A surface that sets lysines and arginines beside exposed hydrophobic side chains poses two chemical problems at once: a binder has to cover the greasy patch and accommodate the charges around it. The target here, a STAS domain-containing protein from Oscillatoriales, offers such a surface, mostly on helices, and the binder is an antibody Fv.

Target: MALLIRPSNDFNKKNSSLLQKKLQKILATRSEHCCVVDLASLNSINNYGLMTLFALRRIAKKNDCNLYLINLNDSVKYCLELTGLDQIFEVKQKSRQTHLNSEILCH

Starting design: VH: QVQLQQSGPELVRPGASVKMSCKASGYTVADHETHWVKQRPGQALEWIGMIDANLGKITLNQKFRGKATLNVDKSSNTAYMQLSSLTSEDSAVYYCARFNYALDYWGQGTTLTVSS VL: DIQMTQSPASLSASVGETVTITCRASENVDFDLTWYQQKQGKSPQLLVYNMFLLAEGVPSRFSGSGSGTQFSLKINSLQPEDFGGYFCQHDYKSPWTFGGGTKLEVK

Backbone model:
């Protein structure tokens, strides 16, 4: 079973805080082993976005949940490479044949 | 505006116990981890532990197991730390701090003096 | 426990100078390295988190950098309000530990 997180716009202070609280609440009541963050709506990633990814990773780790990123554009991917964050965040490729609510299973 | 207001200074005798408070305003204390830190002059800060009231999780530095007890009272929006079996080594300034993405807000500190 | 070794222990500098303070972890802490400022008699204040992200309201003359075991805080063009204490901290695993601190004094 996988939990899908799909931000609709660039991160800001408010939507980051709400997302973190929502994830904490869900993982406190469920035994998820896989959490996927879909970054398709981001053209680039700002400091709130980086902070949010660190926070989500920490929340997932605290609950024994693996965190994966999908649908990074080249700009976001390059930013992760420049900062070295590509070494601590796992990027997965979602199959283009997946038509609906993706259930991305943990490996 | 986020603030952490700690209880006033304490002067106690060896062997006693003390309970310090950390009242949060501007946020719900149970929605964040509350961390406790000890500061003695000439020494590095020491992490005591944390409490996450919503998850029901307490993590203590092994050094402080049996020494420190952490609690949160949700109704008063206040975190508490009790220190037991006090010795002169417990004389220090004690901080509470909120974890968000780091320890972003700290209380003003509570000075504990253990003296015979 | 992960030991945090900070250097120098004290540093004298003039307004307008650029200074660098270092922090070394005894084991890898990924990006889980935080810098705080503490003025004498005051509580700590957050400066930099996750190695390189500036806390809200922190001037851009502050910057953090490093790798999994070696970290630096750089202060460009020192201002009078920058003199005081600085220390690093990791939150990679329990117990969290702090560097011994650096006292930055006016020359």
């Amino acid at each position: 079973m996988a939990l899908l997180i799909r931000p609709s716009n660039d991160f800001n202070k408010k939507n980051s805080s709400l997302l973190q609280k929502k994830l904490q609440k869900i993982l406190a009541t469920r035994s998820e082993h896989c959490c996927v963050v879909d970054l398709a709506s981001l053209n680039s990633i700002n400091n709130y976005g980086l902070m949010t990814l660190f926070a989500l990773r920490r929340i997932a780790k605290k609950n024994d949940c693996n965190l994966y990123l999908i649908n990074l554009n080249d700009s976001v991917k390059y930013c992760l490479e420049l900062t070295g964050l590509d070494q601590i965040f796992e990027v997965k490729q979602k199959s283009r044949q997946t038509h609906l609510n993706s259930e991305i299973l943990c490996h | 505006q986020v603030q952490l207001q700690q209880s006033g200074p304490e002067l106690v005798r060896p062997g006693a116990s003390v309970k310090m408070s950390c009242k949060a305003s501007g946020y719900t204390v149970a929605d964040h981890e509350t961390h406790w830190v000890k500061q003695r002059p000439g020494q590095a800060l020491e992490w005591i532990g944390m409490i996450d009231a919503n998850l029901g999780k307490i993590t203590l530095n092994q050094k402080f197991r049996g020494k420190a007890t952490l609690n949160v009272d949700k109704s008063s929006n206040t975190a508490y730390m009790q220190l037991s079996s006090l010795t002169s080594e417990d004389s220090a300034v004690y901080y509470c701090a909120r974890f968000n993405y780091a320890l972003d807000y700290w209380g003003q500190g509570t000075t504990l003096t253990v003296s015979s | 426990d992960i030991q945090m070794t900070q250097s120098p222990a004290s540093l004298s500098a003039s307004v307008g100078e650029t200074v660098t303070i270092t922090c070394r972890a005894s084991e890898n802490v990924d990006f889980d390295l935080t810098w705080y400022q503490q003025k004498q008699g005051k509580s700590p204040q957050l400066l930099v988190y996750n190695m390189f992200l500036l806390a809200e309201g922190v001037p851009s003359r502050f910057s953090g950098s490093g790798s999994g075991t070696q970290f630096s805080l750089k202060i460009n063009s020192l201002q009078p309000e920058d003199f005081g204490g600085y220390f690093c901290q990791h939150d990679y695993k329990s117990p969290w530990t702090f560097g011994g601190g650096t006292k930055l004094e006016v020359k």

H: and L: mark the antibody's heavy and light chains, each numbered sequentially, and residues without a prefix belong to the target. Each variant is compared with the baseline, the best design so far. All structures and binding changes come from a computational model, and none is measured.

Problem: Is binding to the target enhanced by L:D30R, in CDR-L1?

Solution: No, predicted binding is greatly diminished. L:D30 forms a salt bridge with R57 and lies against I88. With arginine there, the model cannot place the antibody reliably. The likely cause is charge reversal, which turns an attraction to R57 into a repulsion.

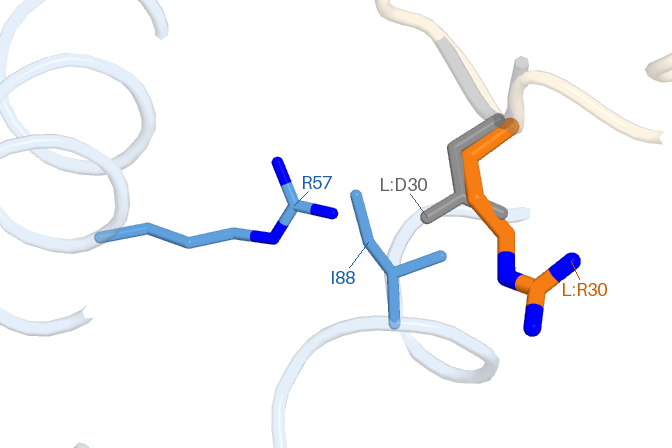
L:D30R near R57 and I88, with the old side chain in gray, the new one in orange and target residues in blue. Only one of the repeated predictions is pictured each time, with dashes for its possible hydrogen bonds; a bond that most other predictions lack is treated as absent in the text.

Problem: Would H:E33G, in CDR-H1, make a stronger or a weaker candidate?

Solution: Much weaker, the prediction suggests. H:E33 pairs with two positive residues, R58 and K62. Glycine has no side chain to offer either, which probably explains why no dependable binding mode emerges.

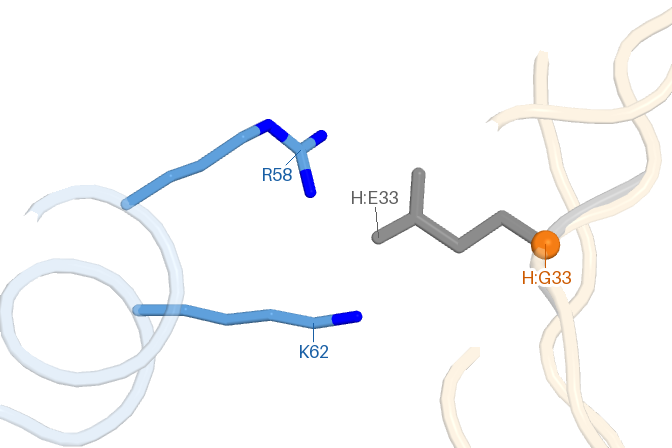
H:E33G with R58 and K62, the variant overlaid on the earlier design's pose.

Problem: What is the verdict on L:N50I, in CDR-L2: tighter, looser or the same binding?

Solution: Far looser, as modelled. L:N50 rests against F54, so a hydrophobic replacement might seem a natural fit, yet the variant's placement is uncertain. Isoleucine branches close to the backbone and may not fit the space, or the asparagine amide may help shape the loop.

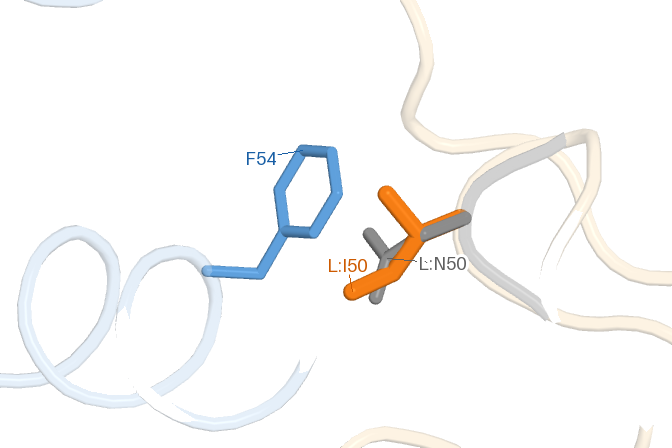
L:N50I beside F54, the variant overlaid on the earlier design's pose.

Problem: Is L:N50H, at the same position, an improvement over the baseline?

Solution: No, it is predicted to be a long step backward. Histidine keeps some polarity and could in principle stack on F54, but again no trustworthy complex results. With both a nonpolar and a polar replacement faring badly, the spot beside F54 seems to need asparagine's particular size and shape.

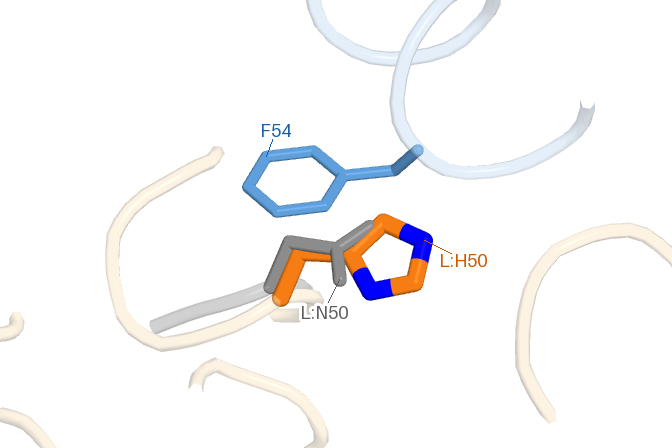
L:N50H next to the target's F54.

Problem: Suppose L:Y49W is swapped into the framework just before CDR-L2. Would that be an upgrade?

Solution: No, the model makes it a severe downgrade. L:Y49 lies against M51, a favorable pairing of aromatic ring and methionine. Tryptophan is aromatic too, but leaves the docking in doubt, perhaps because its double ring is too bulky or the tyrosine hydroxyl is missed.

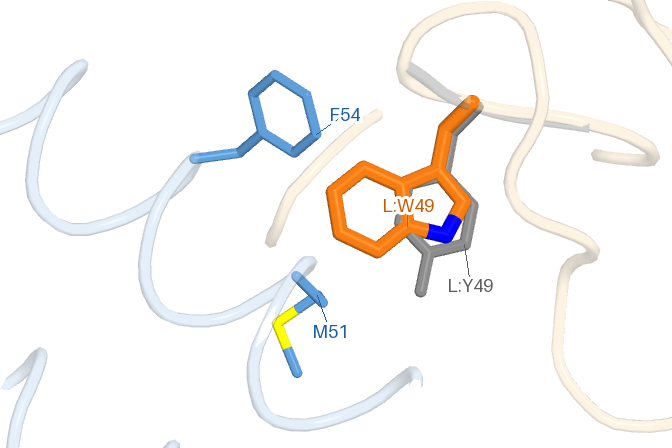
L:Y49W with M51 and F54, the variant overlaid on the earlier design's pose.

Problem: How does L:F52K, in CDR-L2, alter the interaction with the target?

Solution: The computed interaction is sharply diminished. L:F52 covers L50, F54 and T83, a largely nonpolar surface, while the lysine variant finds no convincing position. Lysine gives up the ring and brings a charge that is presumably costly to bury, especially on an already positive target face.

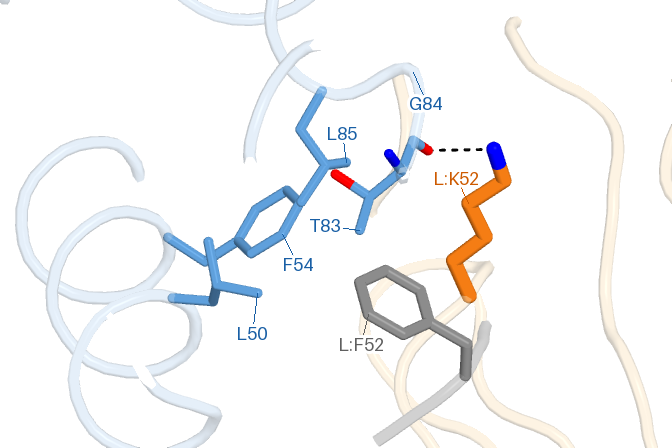
L:F52K among L50, F54, T83, G84 and L85.

Problem: Is binding enhanced by L:E56Y, at the end of CDR-L2?

Solution: No, it is expected to fall steeply. L:E56 makes a salt bridge with K13, and with tyrosine the arrangement of the complex becomes unclear. A neutral ring apparently cannot stand in for the carboxylate facing this lysine.

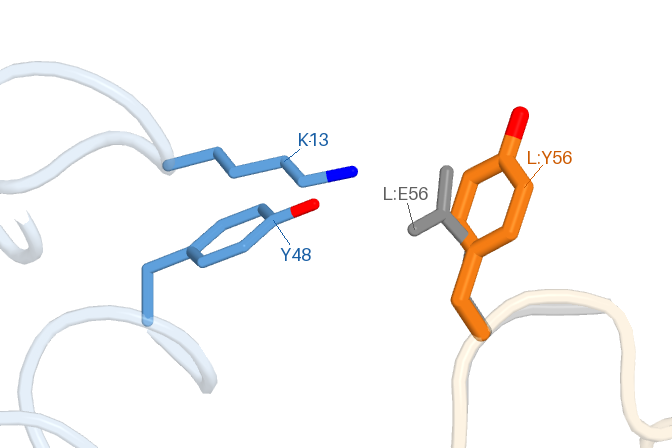
L:E56Y with K13 and Y48, the variant overlaid on the earlier design's pose.

Problem: Would H:Y101F, in CDR-H3, be a stronger or a weaker candidate?

Solution: Far weaker, by prediction. H:Y101 sits against M51, and phenylalanine keeps the ring, yet the model no longer settles on a complex. Only a hydroxyl is removed, so polarity may matter here. The tyrosine shows no hydrogen bond to the target, however, and the contacts leave the size of the drop unexplained.

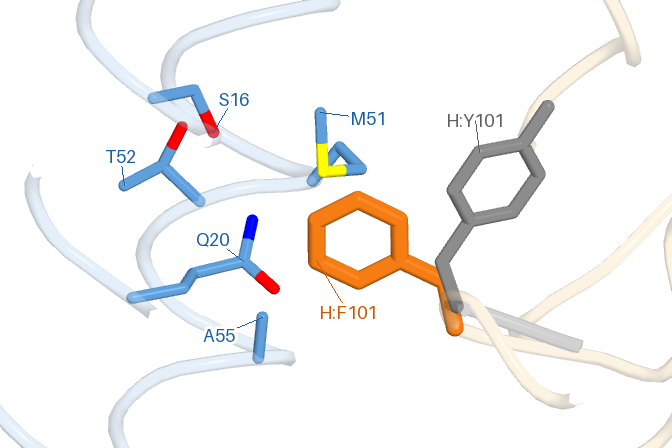
H:Y101F with S16, Q20, M51, T52 and A55, the variant overlaid on the earlier design's pose.

Problem: Does H:L55Q, in CDR-H2, give tighter, looser or the same binding?

Solution: Tighter, the model predicts. Leucine only leans on K62, whereas glutamine forms a hydrogen bond with it. An amide plausibly suits the surroundings of a charged lysine better than a hydrocarbon does. H:L55Q joins the baseline.

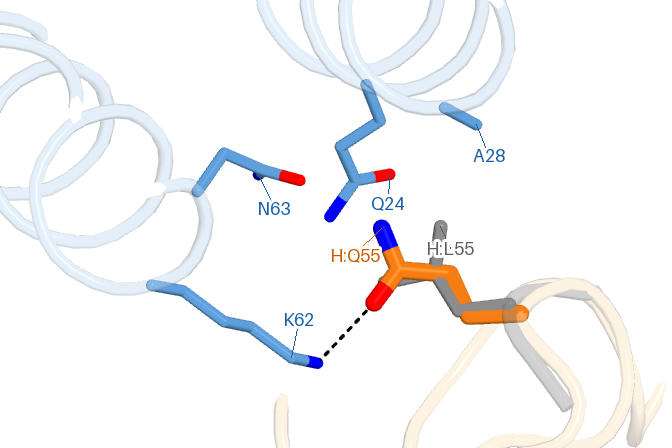
H:L55Q with Q24, A28, K62 and N63.

Problem: Is H:Y101N, in CDR-H3, an improvement over this new baseline?

Solution: Yes, a predicted improvement. Asparagine touches M51 just as tyrosine does, so no new contact accounts for the gain. The ring is evidently dispensable. Tyrosine and asparagine both carry a polar group that phenylalanine lacks, which suggests a preference for polarity, although phenylalanine was tried without H:L55Q. The baseline becomes H:L55Q+H:Y101N.

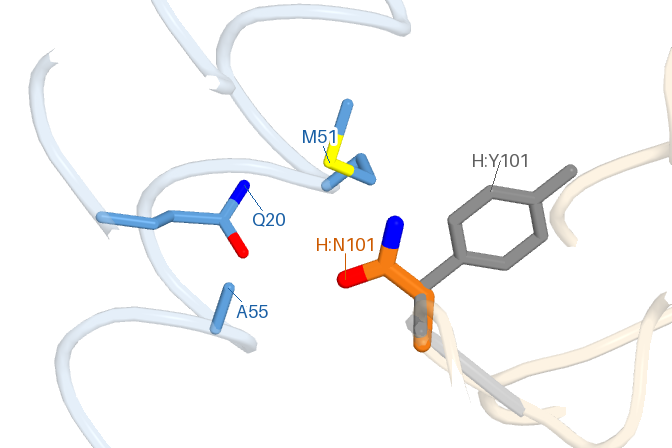
H:Y101N with Q20, M51 and A55.

Problem: Suppose L:L53F goes into CDR-L2. Would that be an upgrade?

Solution: No, a major downgrade in computed binding. L:L53 nestles among N47, M51 and F54, and the phenylalanine variant cannot be positioned with confidence. Both side chains are hydrophobic, so shape is the likely issue: a broad, rigid ring may not fit where leucine does.

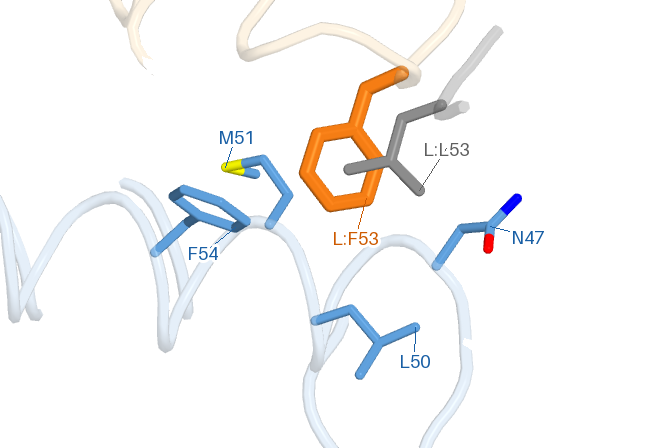
L:L53F among N47, L50, M51 and F54.

Problem: How does H:N54I, in CDR-H2, alter the interaction?

Solution: The modelled interaction is enhanced. H:N54 has no consistent contact with the target, while isoleucine settles against Q24 and K25, probably on the hydrocarbon stretches of these polar side chains. Neighboring H:Q55 also gains a hydrogen bond to the Q24 backbone and a contact with A28, so the benefit may come from better seating of the whole loop. The baseline is now H:L55Q+H:Y101N+H:N54I.

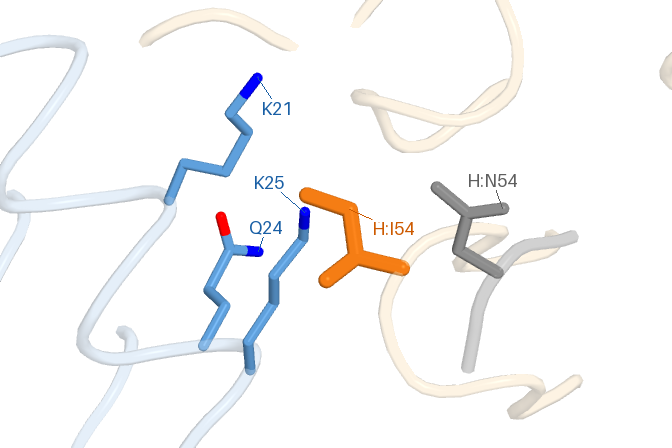
H:N54I with K21, Q24 and K25.

Problem: Is binding enhanced by H:D52Y, also in CDR-H2?

Solution: No, the prediction has it greatly diminished. H:D52 forms a salt bridge with K62. Tyrosine instead lies against Q24 and hydrogen-bonds to it, and H:Q55 gains a hydrogen bond to Q24 as well, but H:I54 loses its contact with that residue. The new bonds seem poor compensation for the charge pair and the disturbed packing.

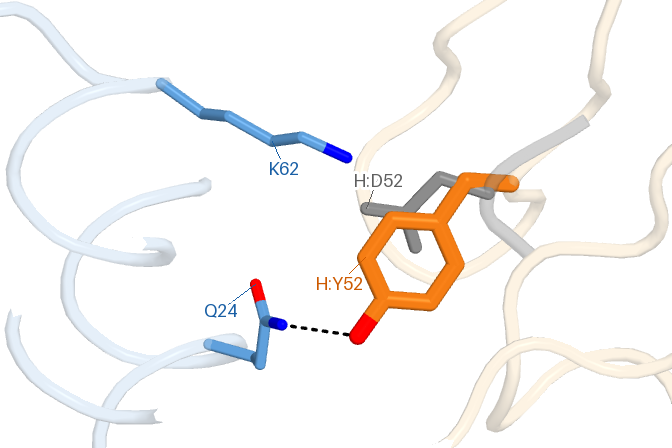
H:D52Y with Q24 and K62.

Problem: Would H:D52G be a stronger or a weaker candidate?

Solution: Weaker, according to the model, though less drastically than H:D52Y. Glycine gives up the K62 salt bridge and makes no lasting contact of its own. H:I54 again leaves Q24, and H:Q55 trades its hydrogen bonds to N63 and the Q24 backbone for one to the A28 backbone. Together the two variants suggest that the aspartate both pairs with K62 and helps position its neighbors.

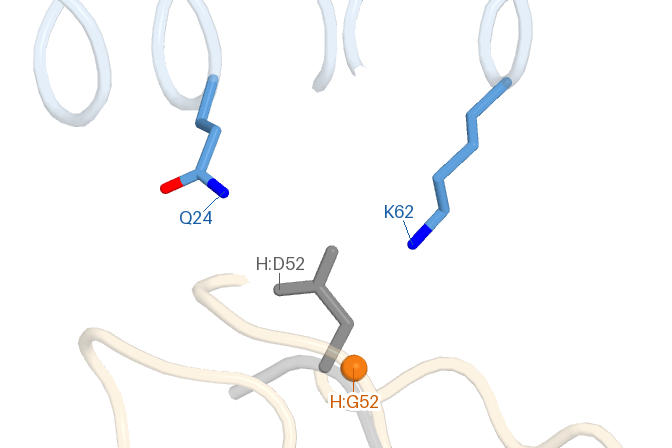
H:D52G with Q24 and K62.

Problem: What is the verdict on L:L53P, in CDR-L2: tighter, looser or the same?

Solution: Much looser, as computed. Proline keeps none of leucine's contacts with N47, M51 and F54. The interface rearranges: L:D32 gains salt bridges with R57 and K61, and L:F52 picks up M51, while H:N101 loses it. Proline is shorter and constrains the backbone, so, as with phenylalanine, the wrong shape is a likely cause. The extra salt bridges do not make up the loss.

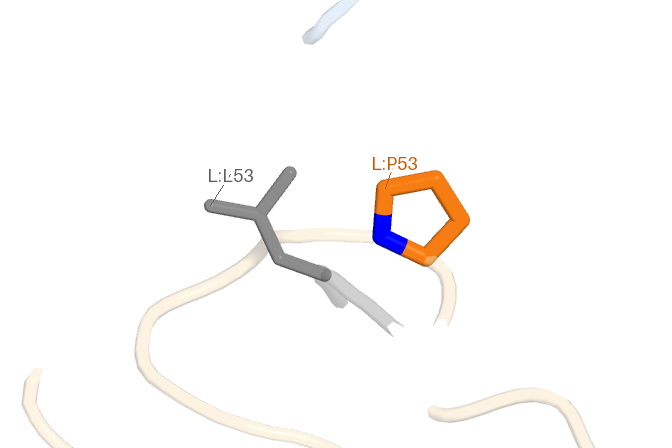
L:L53P, with the earlier binder overlaid on the new pose and no target residues drawn.

The best design overall is H:L55Q+H:Y101N+H:N54I. Its predicted binding is far better than that of the starting design, and its interface is modelled with confidence.

Final design: VH: QVQLQQSGPELVRPGASVKMSCKASGYTVADHETHWVKQRPGQALEWIGMIDAIQGKITLNQKFRGKATLNVDKSSNTAYMQLSSLTSEDSAVYYCARFNNALDYWGQGTTLTVSS VL: DIQMTQSPASLSASVGETVTITCRASENVDFDLTWYQQKQGKSPQLLVYNMFLLAEGVPSRFSGSGSGTQFSLKINSLQPEDFGGYFCQHDYKSPWTFGGGTKLEVK

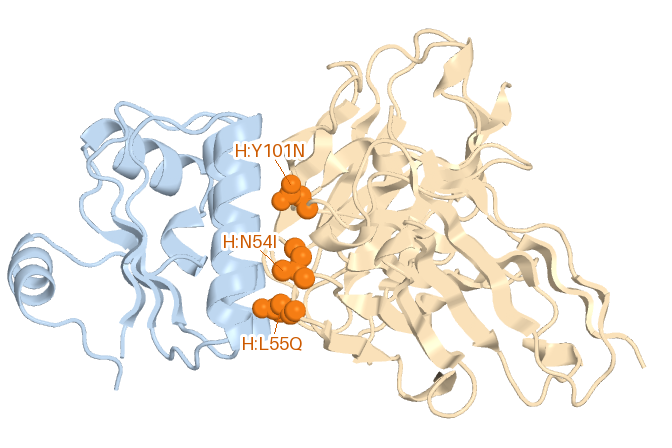
The whole final complex, with the target in pale blue, the binder in pale orange and the side chains that differ from the start as orange spheres.

For this target, the predictions favor acidic side chains facing the positive residues: L:D30 at R57, L:E56 at K13, H:E33 at R58 and K62, and H:D52 at K62. Every tested removal or reversal of these charges lowers predicted binding. The final model also pairs H:D31 with K21, though no variant tests that position.

On the hydrophobic patch around L50, M51 and F54, they favor keeping the original fit of L:Y49, L:N50, L:F52 and L:L53. L:F31 extends that cover to G84, L85 and I88, and H:F99 rests on R58, both also untested. The modelled gains lie in the heavy chain: nonpolar H:I54 against Q24 and K25, hydrogen-bonding H:Q55 reaching N63 and the Q24 backbone, and small, polar H:N101 beside M51.

The predictions argue against added bulk, positive charge or proline in and beside CDR-L2, against phenylalanine at H:101, and against trading a carboxylate that faces a lysine for neutral contacts.